# Side-chain edits to a minibinder against acyl carrier protein

The binder covers a surface of acyl carrier protein from *Burkholderia pseudomallei* where short helices and loops place hydrophobic side chains beside acidic ones. All structures are modelled, and every effect on binding is a computer's judgement of the predicted interface, not a measurement.

Target sequence: SASPAASPPQPGDAPAPARLHAYLRDKLSQVLKLPPERIETDASFASYGVDSIMAMALITALEKELGSLPKTLFFEHESIEELGEYLLERQGQERACHASNV

Starting binder, 79 residues: SPEMERYARELFIGLYEHLVEEKGFSREDALEVQRKLLKGEEKVIEVNGKTVRFSEMFLKEVRRNRPILEEVLRELEAQ

The predicted pose of the binder on its target:
């Protein structure tokens, strides 16, 4: 049987929302130079000291893999969970409206 | 710094575009949201019955970059 309390979930084995949270955590970790374990998915970006330069760097990095994104992502989304919900809904809308690579 | 100024400018231009394109604000109402942001630290701003809420991170950045953002607002108003 599994003992999940001892290990963080791995991105490849997790459901799609959890994989996206792990992806965003890794990106934020790279910009903040913090280990991913220090980054809580429900914590406010402000609590990690994310500023406009860091936010734009994150958006630019995300755009390379996810396509064009609004500059307002960090204006209205307080946490990885909120950002992840937005990105999943946007991705689902794109698939529903037009065939796209994922 | 020039890079910092560029990012601050992109934030306010991006906010203007977001308000108009996604939130349904008219040009004049979007500019009024931006004026209210620069005047105070209101997390929730209402203009003509439309409401928008901003994160603490964004409000902090507006205050930090206020002189640059005032210039951007003047440029947007002049368009």
């Amino acid at each position: 049987s599994a003992s999940p309390a001892a290990s963080p979930p791995q991105p490849g084995d997790a459901p799609a929302p959890a994989r996206l949270h792990a992806y965003l955590r890794d990106k934020l970790s790279q910009v903040l130079k913090l280990p991913p374990e220090r980054i809580e998915t429900d914590a406010s970006f402000a609590s990690y000291g994310v500023d406009s330069i860091m936010a734009m760097a994150l958006i630019t990095a995300l755009e390379k893999e996810l396509g064009s994104l609004p500059k307002t992502l960090f204006f209205e989304h307080e946490s990885i969970e909120e950002l992840g919900e937005y990105l999943l809904e946007r991705q689902g809308q794109e698939r529903a409206c037009h065939a796209s690579n994922v | 710094s020039p890079e910092m100024e560029r990012y601050a400018r992109e934030l306010f231009i991006g906010l203007y575009e977001h308000l108009v394109e996604e939130k349904g604000f008219s040009r004049e109402d979007a500019l009024e949201v931006q004026r209210k942001l620069l005047k105070g630290e209101e997390k929730v701003i209402e203009v003509n019955g439309k409401t928008v809420r901003f994160s603490e991170m964004f409000l902090k950045e507006v205050r930090r970059n206020r002189p640059i953002l005032e210039e951007v607002l003047r440029e947007l108003e002049a368009q």

Residues belong to the binder unless identified as the target's. Each trial is made on the running best and compared with it, beginning with the starting design.

## Around the target's Phe75

Trial 1 introduces Phe58Met in the third helix, and predicted affinity rises sharply. Methionine packs against the target's Phe75, as phenylalanine did, and Met57 now reaches that ring too, while Leu15 leaves it. A flexible hydrophobic chain may fit around the ring more easily than another rigid aromatic. The edit is carried forward.

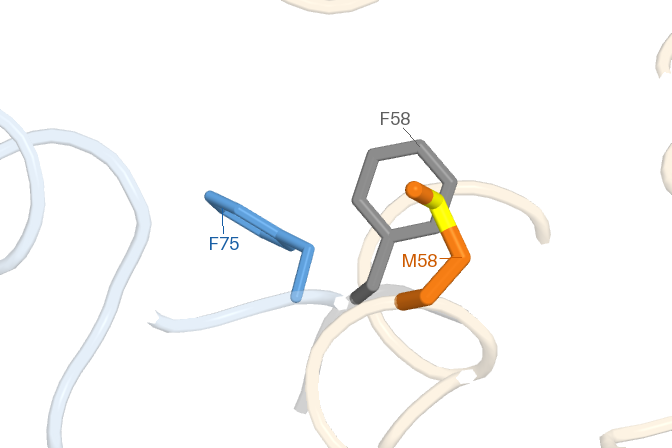
Phe58Met beside the target's Phe75, with the old side chain in gray, the new one in orange and target residues in blue. In every panel, a dashed line is a polar contact in that particular model; the description keeps to bonds found in a majority of the models.

In trial 2, the loop edit Ser55Leu is predicted to bind worse. Serine donates or accepts hydrogen bonds through its hydroxyl, here engaging the backbone of the target's Phe74 and Phe75. Leucine keeps only the backbone-to-backbone bond, and Lys43 loses its salt bridge to the target's Glu78. Broader packing apparently cannot repay these polar losses.

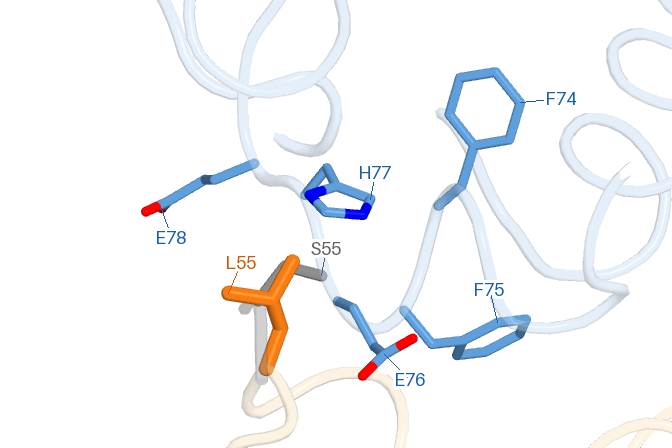
Ser55Leu with target residues Phe74 through Glu78.

Trial 3 combines Phe54Val in the loop with Glu61Tyr in the third helix and comes out far behind in the prediction. The original residues rest against the target's Glu76 and Phe75, respectively. The variant has no reliable placement, and neither edit can be blamed alone.

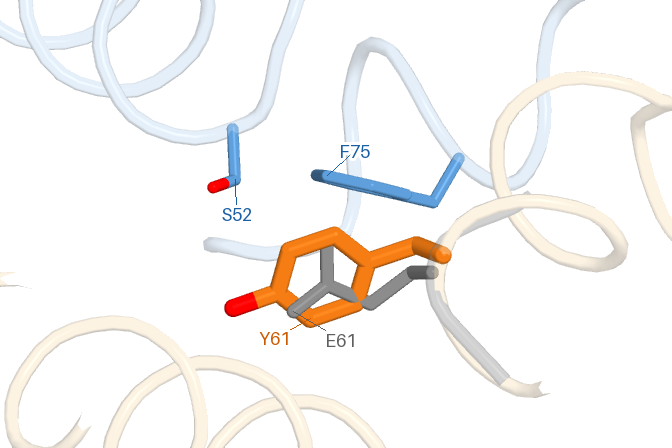
Glu61Tyr, overlaid on the earlier design's pose, near the target's Ser52 and Phe75.

## The hydrophobic face and its bordering loop

With Tyr7Met in the first helix, trial 4 leaves computed binding about level. Tyrosine lies against the target's Ser52, Met56 and Phe75, whereas methionine meets its Ile53 and Met56. The aromatic ring seems dispensable, but the running best keeps it.

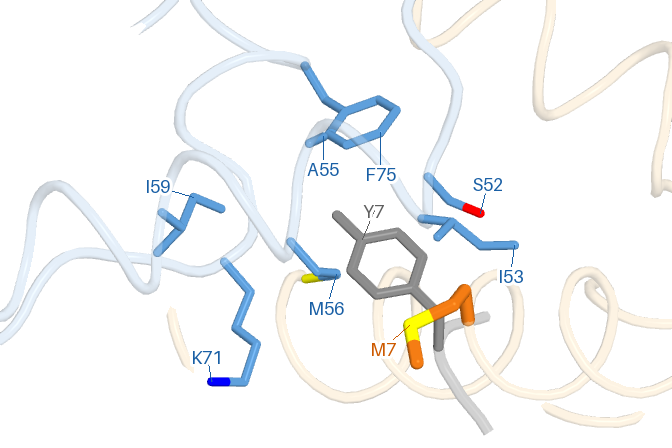
Tyr7Met near the target's Ser52, Ile53, Met56 and Phe75.

Trial 5 makes Met58Asn, and computed binding goes down steeply. Methionine's packing on the target's Phe75 gives way to an uncertain binding arrangement. A short polar amide is probably a poor partner for this aromatic surface.

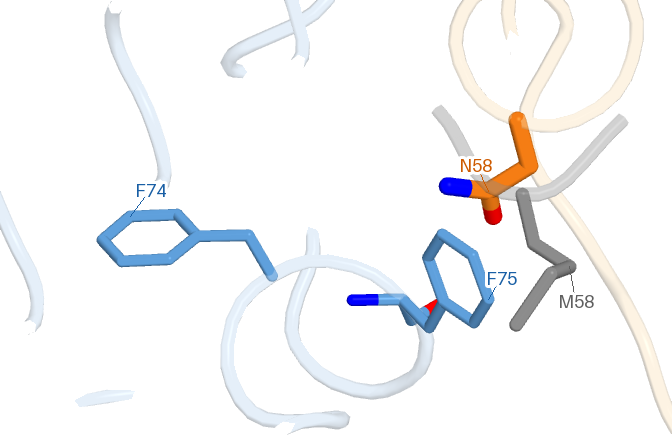
Met58Asn beside the target's Phe74 and Phe75.

The pair in trial 6, Leu11Tyr in the first helix and Phe54Tyr, is far inferior by the score. Residue 11 stays on the target's Phe75 but trades the target's Thr72 for its Ser52, while residue 54 remains against the target's Glu76. This trial cannot separate their effects.

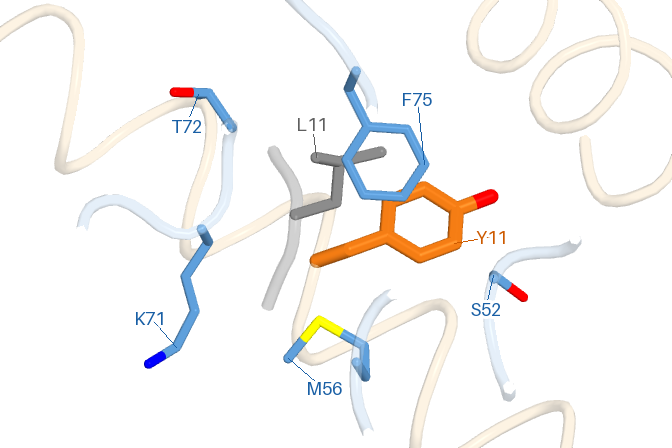
Leu11Tyr near the target's Ser52, Thr72 and Phe75.

Trial 7 tests Phe54Tyr alone, and predicted affinity again falls a long way. The ring still packs on the target's Glu76, but Lys23 loses its salt bridge to that residue. Since the bridge survives in trial 6, its loss is no general explanation. The added hydroxyl suffices for a large penalty, leaving the effect of Leu11Tyr unknown.

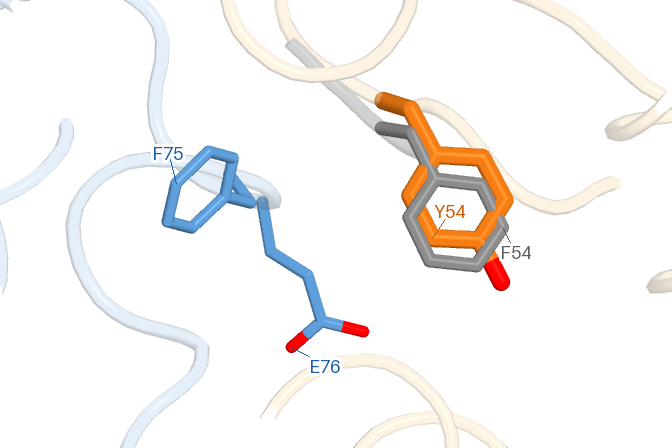
Phe54Tyr beside the target's Phe75 and Glu76.

Ser55Leu and Met58Ala together, in trial 8, are predicted to bind much worse. The model cannot place this variant with confidence. Removing both the serine hydroxyl and most of the side chain against the target's Phe75 plausibly weakens neighboring anchors at once.

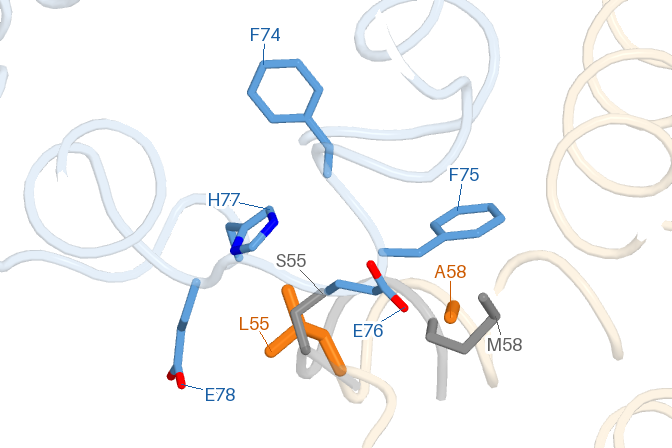
Ser55Leu and Met58Ala with target residues Phe74 through Glu78.

## The polar rim

Trial 9 reverses a first-helix charge with Lys23Glu, and computed binding goes down. A salt bridge to the target's Glu76 becomes a close approach of like charges, so repulsion is the likely cause.

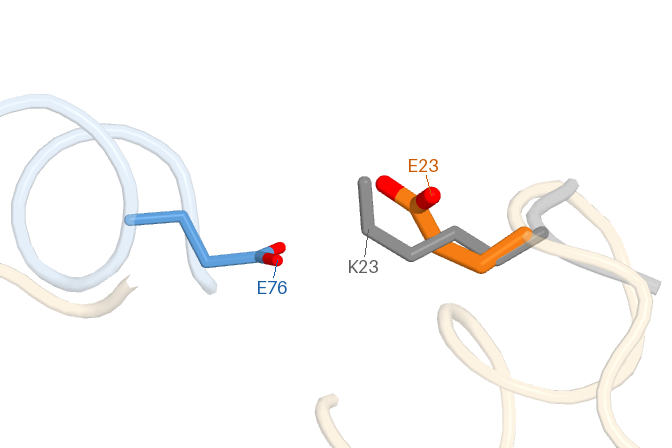
Lys23Glu opposite the target's Glu76.

Lys43Arg, a loop edit, comes out behind in the prediction for trial 10. Arginine preserves the positive charge and the salt bridge to the target's Glu78, and Glu61 gains a hydrogen bond to the target's Ser52. These contacts do not explain the decline.

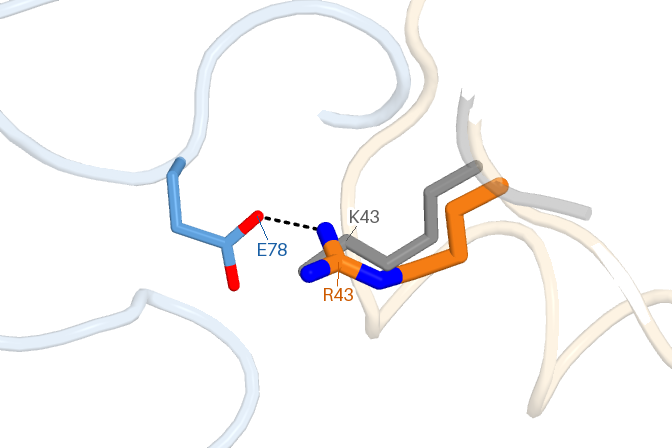
Lys43Arg opposite the target's Glu78.

In trial 11, Glu22Lys in the first helix is inferior by the score. Glutamate accepts a hydrogen bond from the target's Tyr86, whereas lysine finds no lasting partner. Losing that acceptor may account for the result.

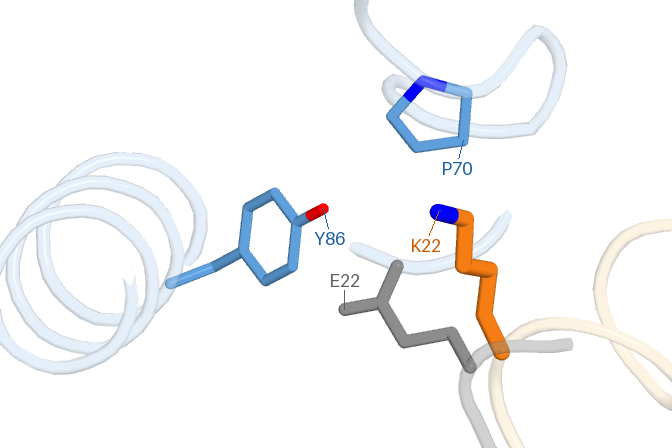
Glu22Lys near the target's Pro70 and Tyr86.

Trial 12 joins Lys23Glu to Glu61Phe, and predicted affinity drops greatly. No dependable pose emerges. The edits remove the lysine paired with the target's Glu76 and put a bulky ring beside its Phe75. The drop exceeds that for Lys23Glu alone, suggesting an added cost from Glu61Phe in this combination.

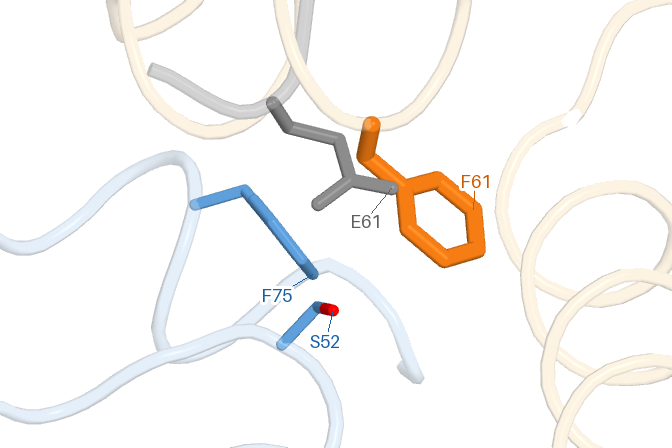
Glu61Phe near the target's Ser52 and Phe75.

## The flanks of the first and third helices

Trial 13 brings Tyr7Arg and Glu10Gln into the first helix, with essentially no change in computed binding. Arginine packs on the target's Ile53 and Met56, presumably through its hydrocarbon stem, much as methionine did. Residue 10 only grazes the target's Met56 and Lys71, before and after. Neither edit is kept.

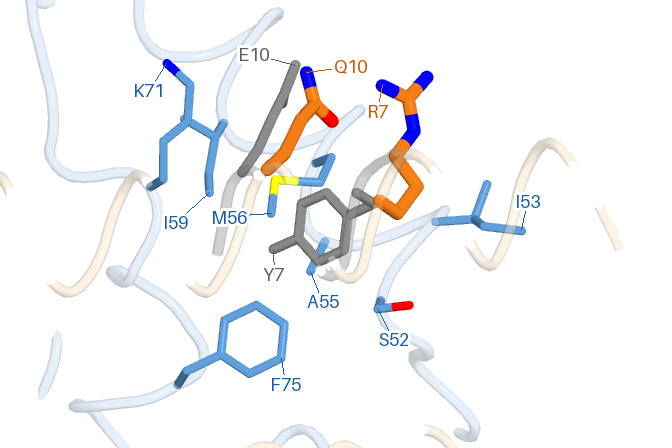
Tyr7Arg and Glu10Gln near the target's Ile53, Met56 and Lys71.

The third-helix edits Met57Ser and Glu61Phe put trial 14 far behind in the prediction. Met57 spans the target's Phe45, Ala46, Val50, Asp51, Phe74 and Phe75, while the variant settles into no trustworthy position. Every variant with an aromatic residue at 61 has fared this way, though each carries another edit.

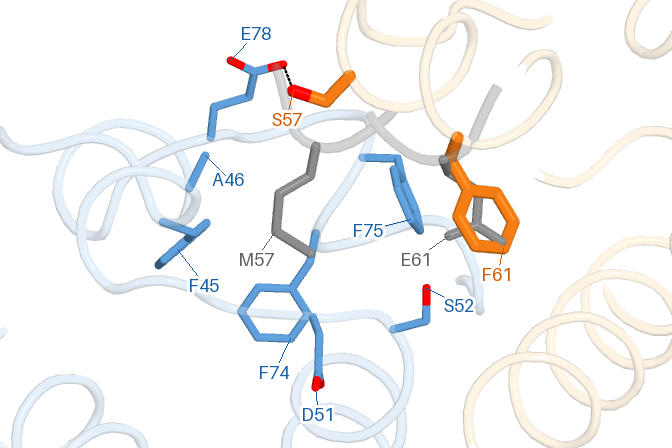
Met57Ser and Glu61Phe near the target's Ala46, Ser52, Phe74 and Phe75.

With Glu22Arg, trial 15 is predicted to bind worse. Like lysine, arginine gives up the hydrogen bond to the target's Tyr86 and forms no stable replacement contact. Both results suggest that an acceptor suits this position better than a positive charge.

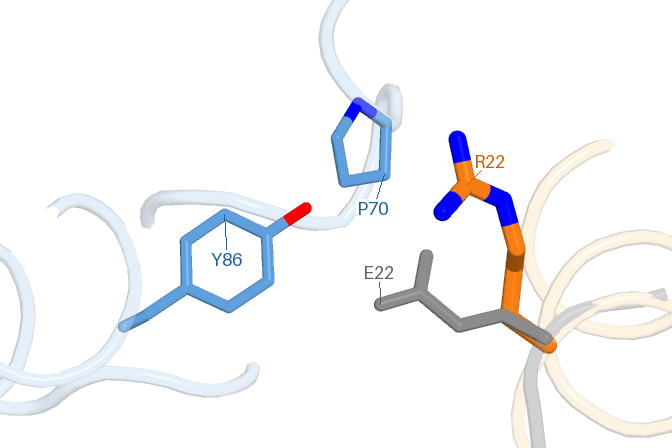
Glu22Arg near the target's Pro70 and Tyr86.

Trial 16 pairs Phe12Met in the first helix with Met57Ala, and computed binding goes up. Residue 12 has no persistent target contact in either form. Alanine touches only the target's Ala46 and Phe75, but Glu61 now hydrogen-bonds to the side chain and backbone of the target's Ser52. The smaller residue may let the helix seat differently, although residue 12 could act through the binder's fold. Both edits enter the running best, with the credit undivided.

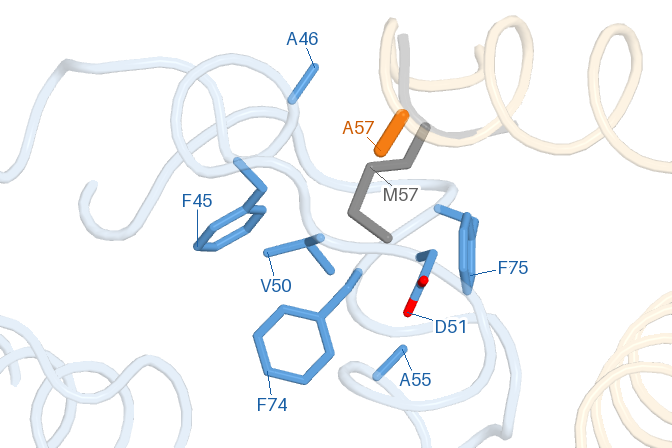
Met57Ala near the target's Ala46, Val50, Phe74 and Phe75.

Phe54Tyr and Ala57Leu make trial 17 inferior by the score. Tyrosine stays against the target's Glu76, while leucine leaves the target's Ala46 and reaches its Val50 and Phe74, retaining its Phe75. Because Phe54Tyr was costly alone, the decline cannot be pinned on leucine.

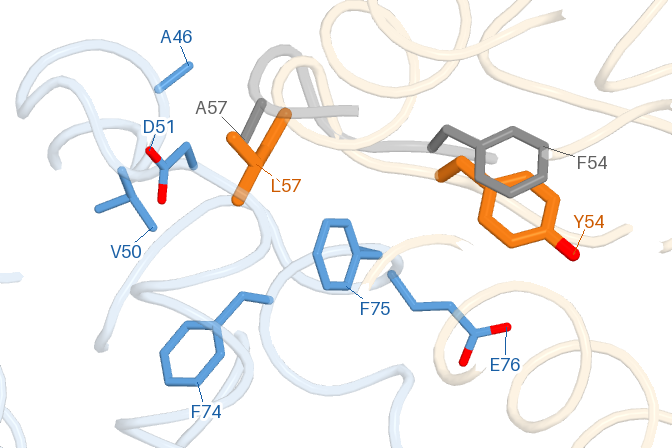
Ala57Leu and Phe54Tyr near the target's Val50, Phe74, Phe75 and Glu76.

Trial 18 shortens a side chain with Glu61Asp, and predicted affinity falls sharply. Aspartate retains the charge and the hydrogen bonds to the target's Ser52 but no longer packs on its Phe75. Glutamate's extra methylene may be what lets it serve both partners.

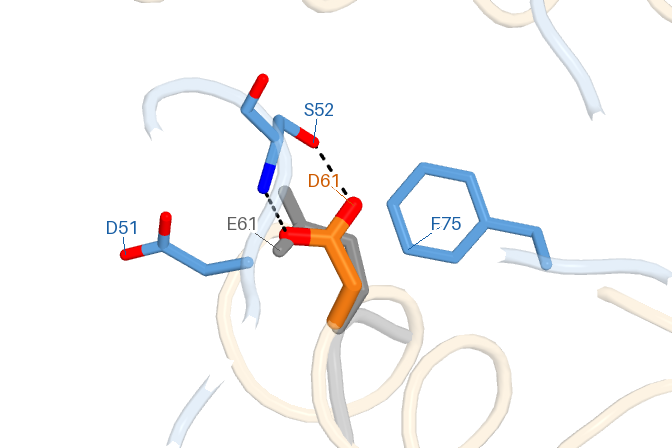
Glu61Asp near the target's Asp51, Ser52 and Phe75.

## The interface as a whole

The best design overall comes from trial 16 and carries Phe12Met, Met57Ala and Phe58Met. It is predicted to bind far better than the starting design, with a confidently modelled interface.

Final sequence: SPEMERYARELMIGLYEHLVEEKGFSREDALEVQRKLLKGEEKVIEVNGKTVRFSEAMLKEVRRNRPILEEVLRELEAQ

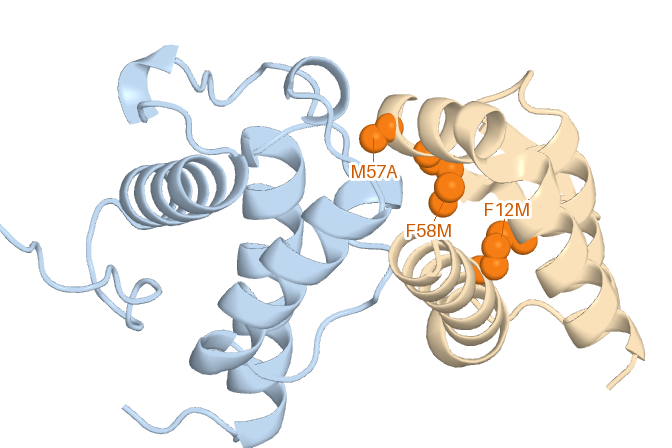
The final complex, with the target in pale blue, the binder in pale orange and side chains that differ from the start as orange spheres.

The predictions favor surrounding the target's Phe75 with nonpolar contacts from Leu11, Ala57, Met58 and the stem of Glu61. Position 58 does best with flexible, hydrophobic methionine. Position 57 can be small, at least alongside Met12, and position 7 tolerates varied long side chains against the target's Ile53 and Met56.

Around this center, the modelled preference is for a small hydroxyl at 55 to engage the target's backbone, phenylalanine at 54, and full-length glutamate at 61 to reach the target's Ser52. Lysines at 23 and 43 suit the target's Glu76 and Glu78, and glutamate is preferred at 22.

The predictions argue against asparagine at 58, leucine at 55, tyrosine at 54, aspartate at 61, a negative charge at 23 and a positive one at 22. Aromatics at 61 are suspect, though tested only in combination. Even keeping the charge, as arginine does at 43, can lower predicted affinity.